# Designing a minibinder against a Bacillus spore coat protein

The target was a spore coat protein from an unclassified Bacillus.

Target sequence: MVNYINKPQSSLYTILEMIREKKEVIPFCLITPNGNLFNTVSVNGRFGTVYSPVFTMKELDRESGCLVLNVLIPVDMEGCPVEIGSDLYSLLFTKDHITMNVDCLCGIIPLPPELINRYLPIPEPKCK

Starting binder: NEEEEIEELEKELEELLQKVLSGEIELTKETKERIFDLYMEIIRKRGVNLDIDGINEEYMMDFFIKFLLLLLNQ

This is the structural model for those sequences.
Amino acid sequence: MVNYINKPQSSLYTILEMIREKKEVIPFCLITPNGNLFNTVSVNGRFGTVYSPVFTMKELDRESGCLVLNVLIPVDMEGCPVEIGSDLYSLLFTKDHITMNVDCLCGIIPLPPELINRYLPIPEPKCK
Amino acid sequence: NEEEEIEELEKELEELLQKVLSGEIELTKETKERIFDLYMEIIRKRGVNLDIDGINEEYMMDFFIKFLLLLLNQ
């Protein structure tokens, strides 16, 4: 399977370094070897336990392959967390980080930066 | 099947991006729209559905296409 999303490991390191160097904060999803999106858990006092496939980069150590990711929560127009496959309207930052090795990844799906903190129509969402 | 459809779309997108990089085709508004539509359909089939209504489409397409070209050129 050859495509721009699924890159060789050496290319993935270069792509991640390029994302790190951009002035814009670029959100992205990550593809694992089984073809699925990588998901992690965020435990959040506002939303409880939420699984998220969307990240931004916090740190990358190319020598070790250590990648530290900030976890974002995908939400709908009401500010409620959404599941994979539902319409994603905005991305909210959490204080959560996850550390992994780039060697565990097969690809990357960049998302539009405009989704980060996209203005919600409801100023204080009460989605529970 | 769904995986074969994704692979076909991904191949079409890669070929189109490579033609733009080589200068074989110009990055006209029509070509930008085709690249963007392909990308959005590919990620939708992988489970990523974006609600982009109300976002400046032209600005978003230009950013994404430049980023996709950069990714391919690696």

Every structure and binding effect described here was computed, not measured, so read each as a prediction.

## The binder's short strand and first helix

The first variant changed N to E at position 49, G to A at position 54 and L to G at position 69. It was predicted to underperform the baseline, which was then the starting binder. On the binder's strand, N49 had hydrogen-bonded to the backbone of target G85 and L88, whereas E49 only grazed target G35 in an altered pose. Glycine may also have destabilized the third helix, but no mutation could be blamed individually.

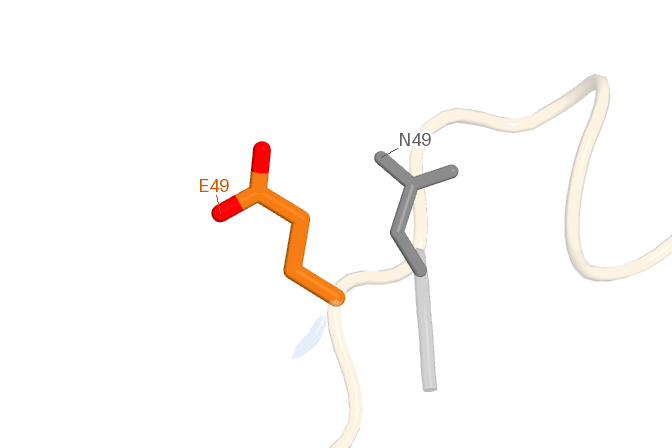
N to E at position 49, with the old binder laid onto the new pose; close-ups show old side chains in gray, new ones in orange and target residues in blue, though none was near enough to draw here. The close-ups each come from a single predicted structure, whose polar contacts are dashed; the description keeps to bonds found in a majority of the models.

After E to D at position 14, the binder was expected to bind far more loosely. In the first helix, E14 had brushed target V2, N3 and Y4. D14 instead lay against target S10 and hydrogen-bonded to T14, because the binder had docked differently. Aspartate suits helices less well than glutamate, but the contacts left so large a penalty unexplained.

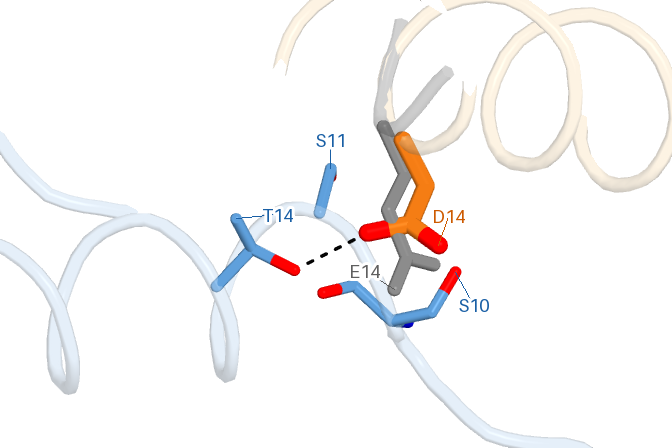
E to D at position 14 near target S10, S11 and T14, with the old binder laid onto the new pose.

## The third helix and its surroundings

The variant with L to E at position 70 showed better predicted binding and became the baseline. L70, in the third helix, had rested on target M18. Glutamate kept that contact and added a salt bridge to target K22, probably benefiting from a position between nonpolar surface and a positive charge. The binder's strand also gained backbone hydrogen bonds to target I84 and D87, while losing one to G85.

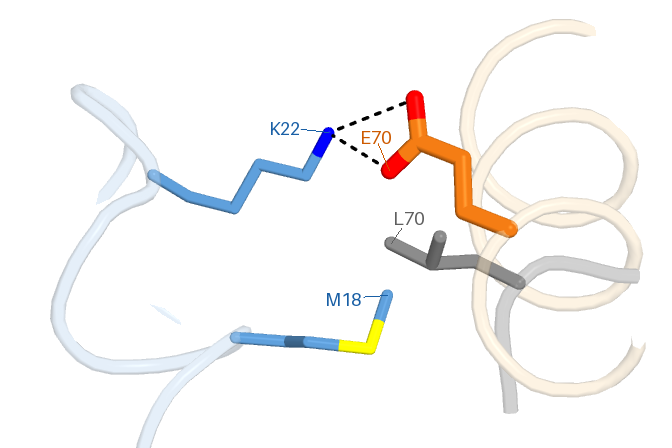
L to E at position 70, beside target M18 and K22.

With L to V at position 50, I to F at position 55 and F to Y at position 67, the modelled binder held the target much less firmly. On the strand, L50 had touched target L88, P112 and L115; valine no longer reached P112. F67 had nestled among target I19, K22, I26 and P110, but tyrosine retained only P110, perhaps because its hydroxyl suited this largely nonpolar patch poorly. In the loop, F55 added contact with target L115, yet the combination still lost.

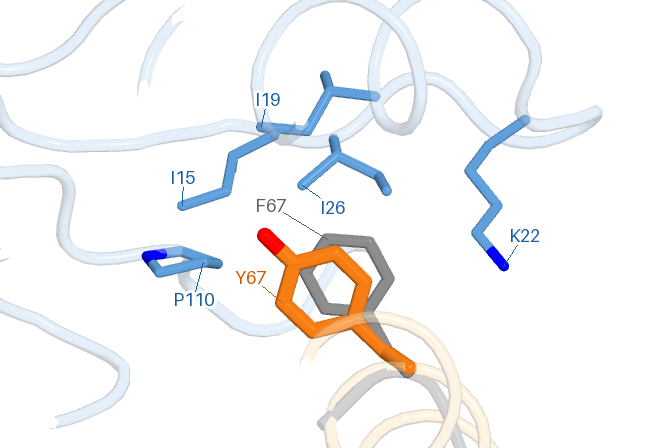
F to Y at position 67, with target I15, I19, K22, I26 and P110.

Versus the baseline, a variant with E to R at position 10, L to V at position 68 and E to R at position 70 was predicted to be much the weaker binder. R70 still touched target M18, but replaced the salt bridge with a like charge beside K22, a plausible source of repulsion. R10 gave up the packing of E10 against target Y4, while V68 picked up target M1 and Y4.

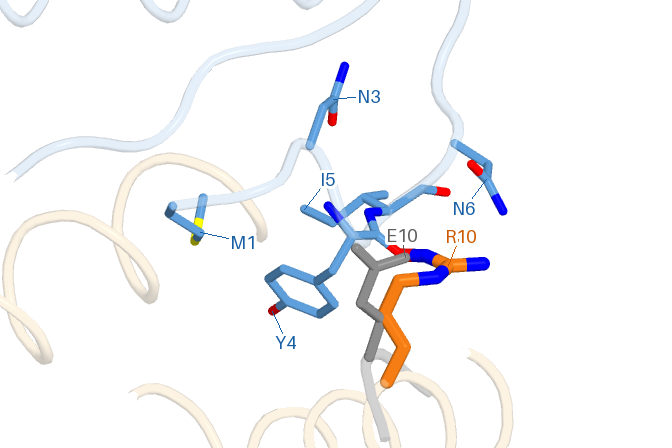
E to R at position 10, near target M1, N3, Y4, I5 and N6.

## The pocket around target L88 and L115

Changing L to I at position 50 gave a binder predicted to underperform the baseline by a wide margin. Leucine had bridged target L88, P112 and L115; isoleucine kept only L115. The two are isomers, but isoleucine branches closer to the backbone, so this pocket apparently demanded a particular shape as well as hydrophobicity.

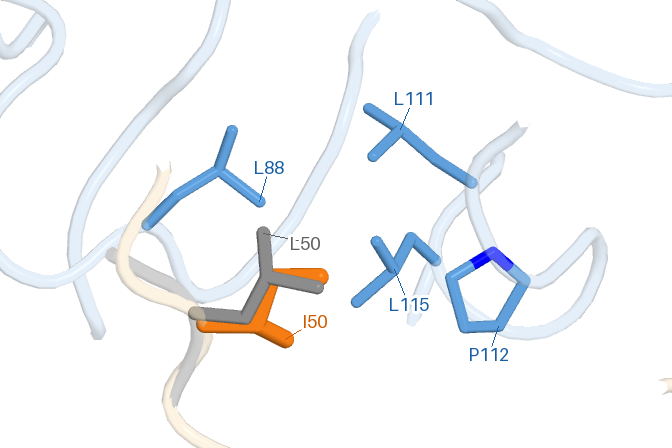
L to I at position 50, among target L88, L111, P112 and L115.

After L to P at position 50, the model again indicated far looser binding. Proline made only glancing contact with target L88 and L115, and neighboring binder residues N49 and D51 lost interactions with target D87. Its short, rigid ring probably both underfilled the pocket and distorted the strand.

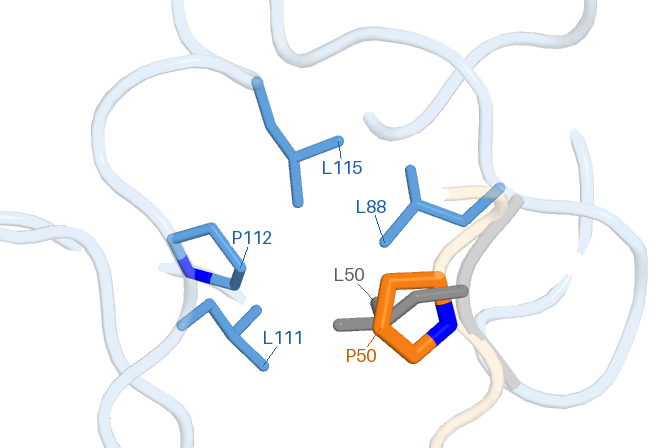
L to P at position 50, among target L88, L111, P112 and L115.

The variant with N to Q at position 49, F to N at position 64 and L to H at position 71 showed far poorer predicted binding. It could not be placed reliably on the target, so only the old contacts were informative. N49 had bonded to target I84, D87 and L88, F64 had covered target P110 through P112, and L71 had touched target I15 and M18. Making both hydrophobic helix residues polar was a plausible cause.

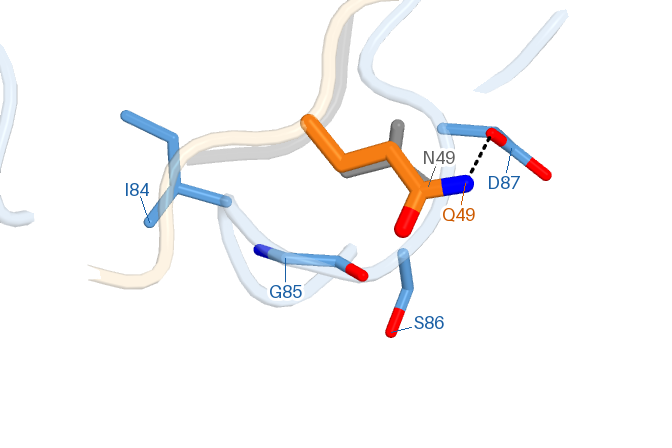
N to Q at position 49, with target I84, G85, S86 and D87.

With E to R at position 14, L to Q at position 50 and E to V at position 70, the binder was predicted to hold the target far less firmly. Again, no trustworthy pose emerged. E14 had been peripheral, but glutamine put a polar amide in place of the pocket-filling L50, and valine could not reproduce the salt bridge from E70 to target K22. Either loss could have contributed.

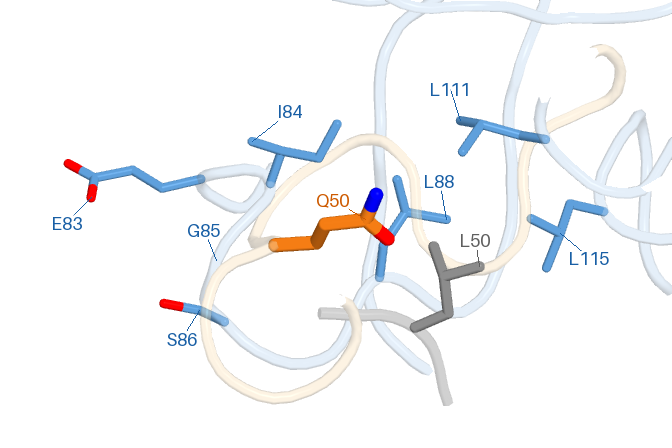
L to Q at position 50, laid onto the earlier design's pose near target residues including L88, L111 and L115.

## The surface around target P110

Versus the baseline, the variant with F to D at position 67 was computed to be a far weaker binder. The ring's contacts with target I19, K22, I26 and P110 vanished, and aspartate merely skimmed target L111 and P113 in a different pose. A small, charged side chain likely could not replace that broad nonpolar contact.

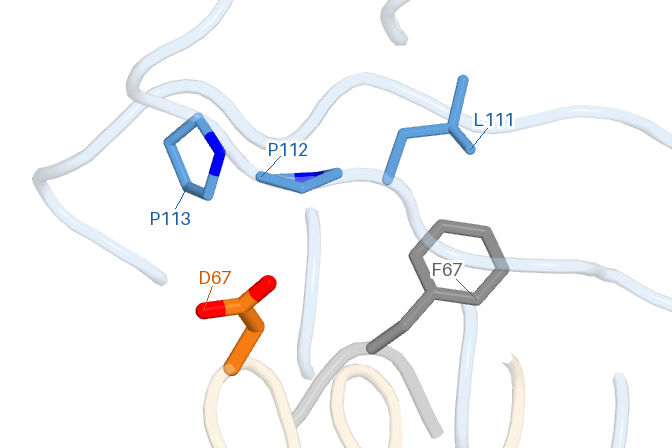
F to D at position 67 near target L111, P112 and P113, with the old binder laid onto the new pose.

Changing F to I at position 64 gave a binder predicted to outperform the baseline, and it was carried forward. Isoleucine, in the third helix, kept contact with target L111 and P112 but released P110. Binder F67 now reached target M18 and binder R46 hydrogen-bonded to the backbone of target G35, although contacts with target I84 and I109 were lost. The smaller hydrophobic residue may have let its neighbors settle more favorably.

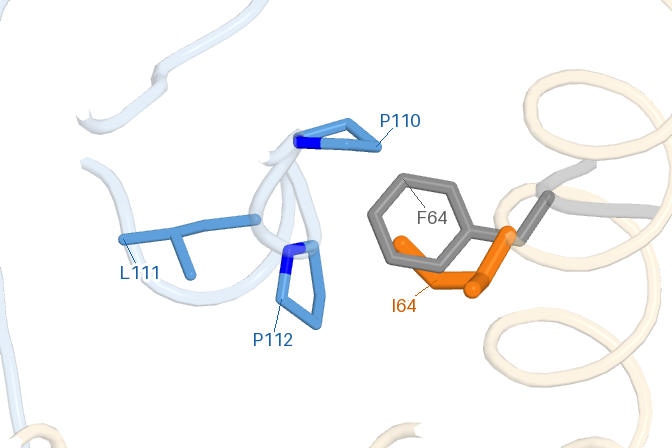
F to I at position 64, against target P110, L111 and P112.

## The strand pairing and the following loop

After L to I at position 50, now alongside I64, the binder was expected to bind more loosely. Isoleucine retained target P112 and L115 but missed L88. The penalty was smaller than before, yet both backgrounds lost L88, suggesting that reaching it was part of leucine's advantage.

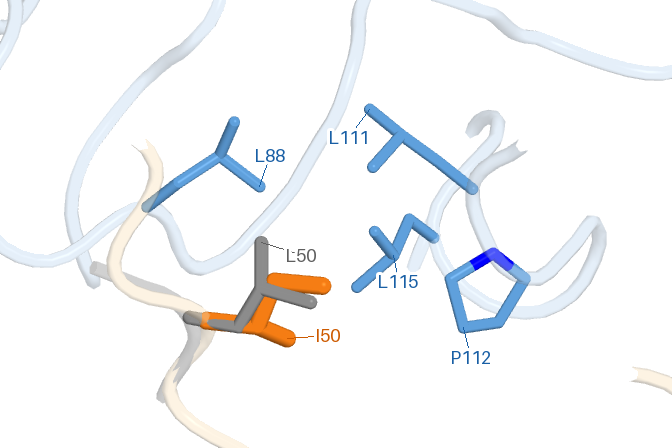
L to I at position 50, with target L88, L111, P112 and L115.

The variant with N to Y at position 49 showed essentially unchanged predicted binding, and the baseline stayed. Tyrosine preserved the backbone hydrogen bond to target L88 and leaned on G85. Because strands pair through main-chain atoms, this position could apparently accept a quite different side chain provided the pairing survived.

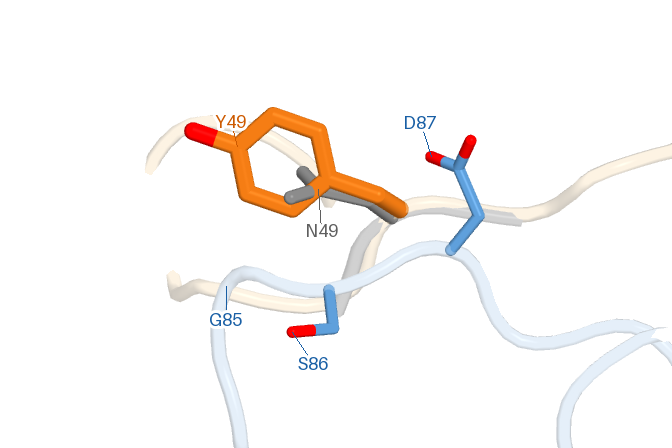
N to Y at position 49, beside target G85, S86 and D87.

With D to K at position 51, D to G at position 53 and L to A at position 71, the modelled binder held the target less firmly. K51 formed a salt bridge with target D87, but both it and binder N49 lost their backbone bonds to target L88. Position 51 also lost target Y89 and R118. G53 kept its backbone bond to R118, and A71 still touched target I15. The disrupted pairing may have outweighed the new salt bridge.

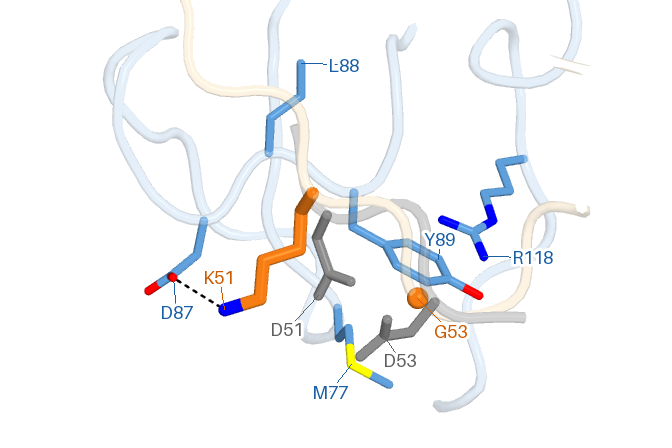
D to K at position 51 and D to G at position 53, with target M77, D87, L88, Y89 and R118.

Versus the baseline, a variant with E to A at position 14, D to K at position 51 and L to A at position 72 was predicted to be the stronger binder, and all three mutations were kept. This time K51 preserved the backbone bonds to target L88 and R118 and the packing on Y89, while adding M77. The alanines replaced residues that had scarcely reached the target and made no lasting contact themselves. Since K51 appeared in both a loser and a winner, lysine alone could not be credited.

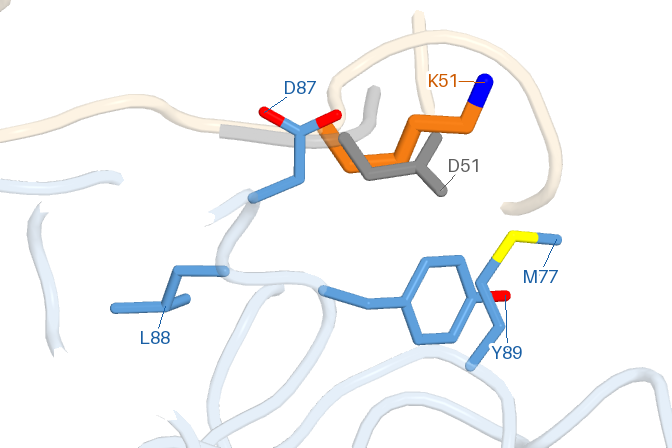
D to K at position 51, with target M77, D87, L88 and Y89.

Changing Y to L at position 39, I to T at position 52 and G to N at position 54 gave a binder predicted to fall far below the baseline. No dependable pose was found. From the second helix, Y39 had hydrogen-bonded to the backbone of target P110, which leucine's side chain cannot do. The loop mutations might also have disturbed the backbone bond from binder I52 to target R118.

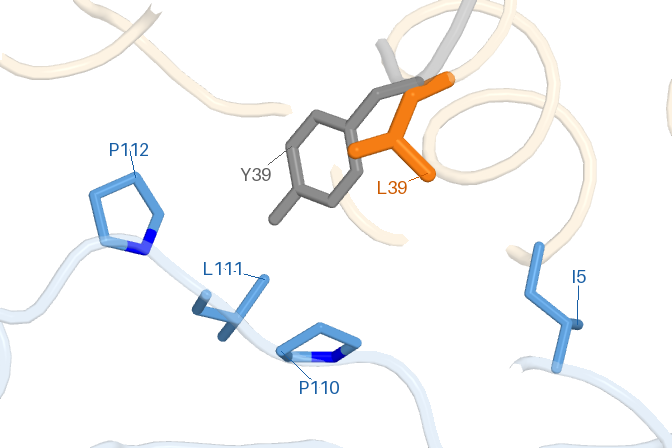
Y to L at position 39, near target I5, P110, L111 and P112.

## The whole interface

The best design carried E to A at position 14, D to K at position 51, F to I at position 64, L to E at position 70 and L to A at position 72. It had a confidently modelled interface and was predicted to bind far better than the starting binder.

Final binder: NEEEEIEELEKELAELLQKVLSGEIELTKETKERIFDLYMEIIRKRGVNLKIDGINEEYMMDFIIKFLLELANQ

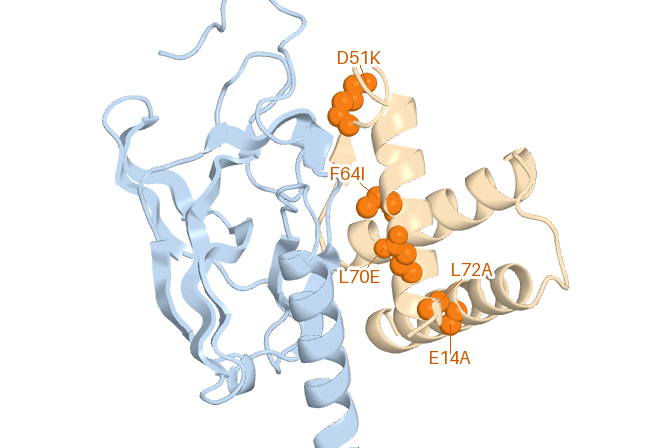
The final complex, with the target in pale blue, the binder in pale orange and side chains that differ from the start as orange spheres.

The predictions favored a binder whose strand paired with target L88 through the backbone at positions 49 and 51, with leucine at 50 filling the pocket of target L88, P112 and L115. Along the third helix, they favored isoleucine at 64 against target L111 and P112, phenylalanine at 67 against target I19, I26 and P110, and glutamate at 70 beside target K22. Binder Y39 and the loop's backbone bonds to target R118 seemed worth preserving, though neither was tested alone.

They disfavored isoleucine or proline at 50 and aspartate at 14 or 67. On the weaker evidence of combined mutations, they also argued against polar residues at 50 or 64, a positive charge at 70, and changes that broke the strand pairing.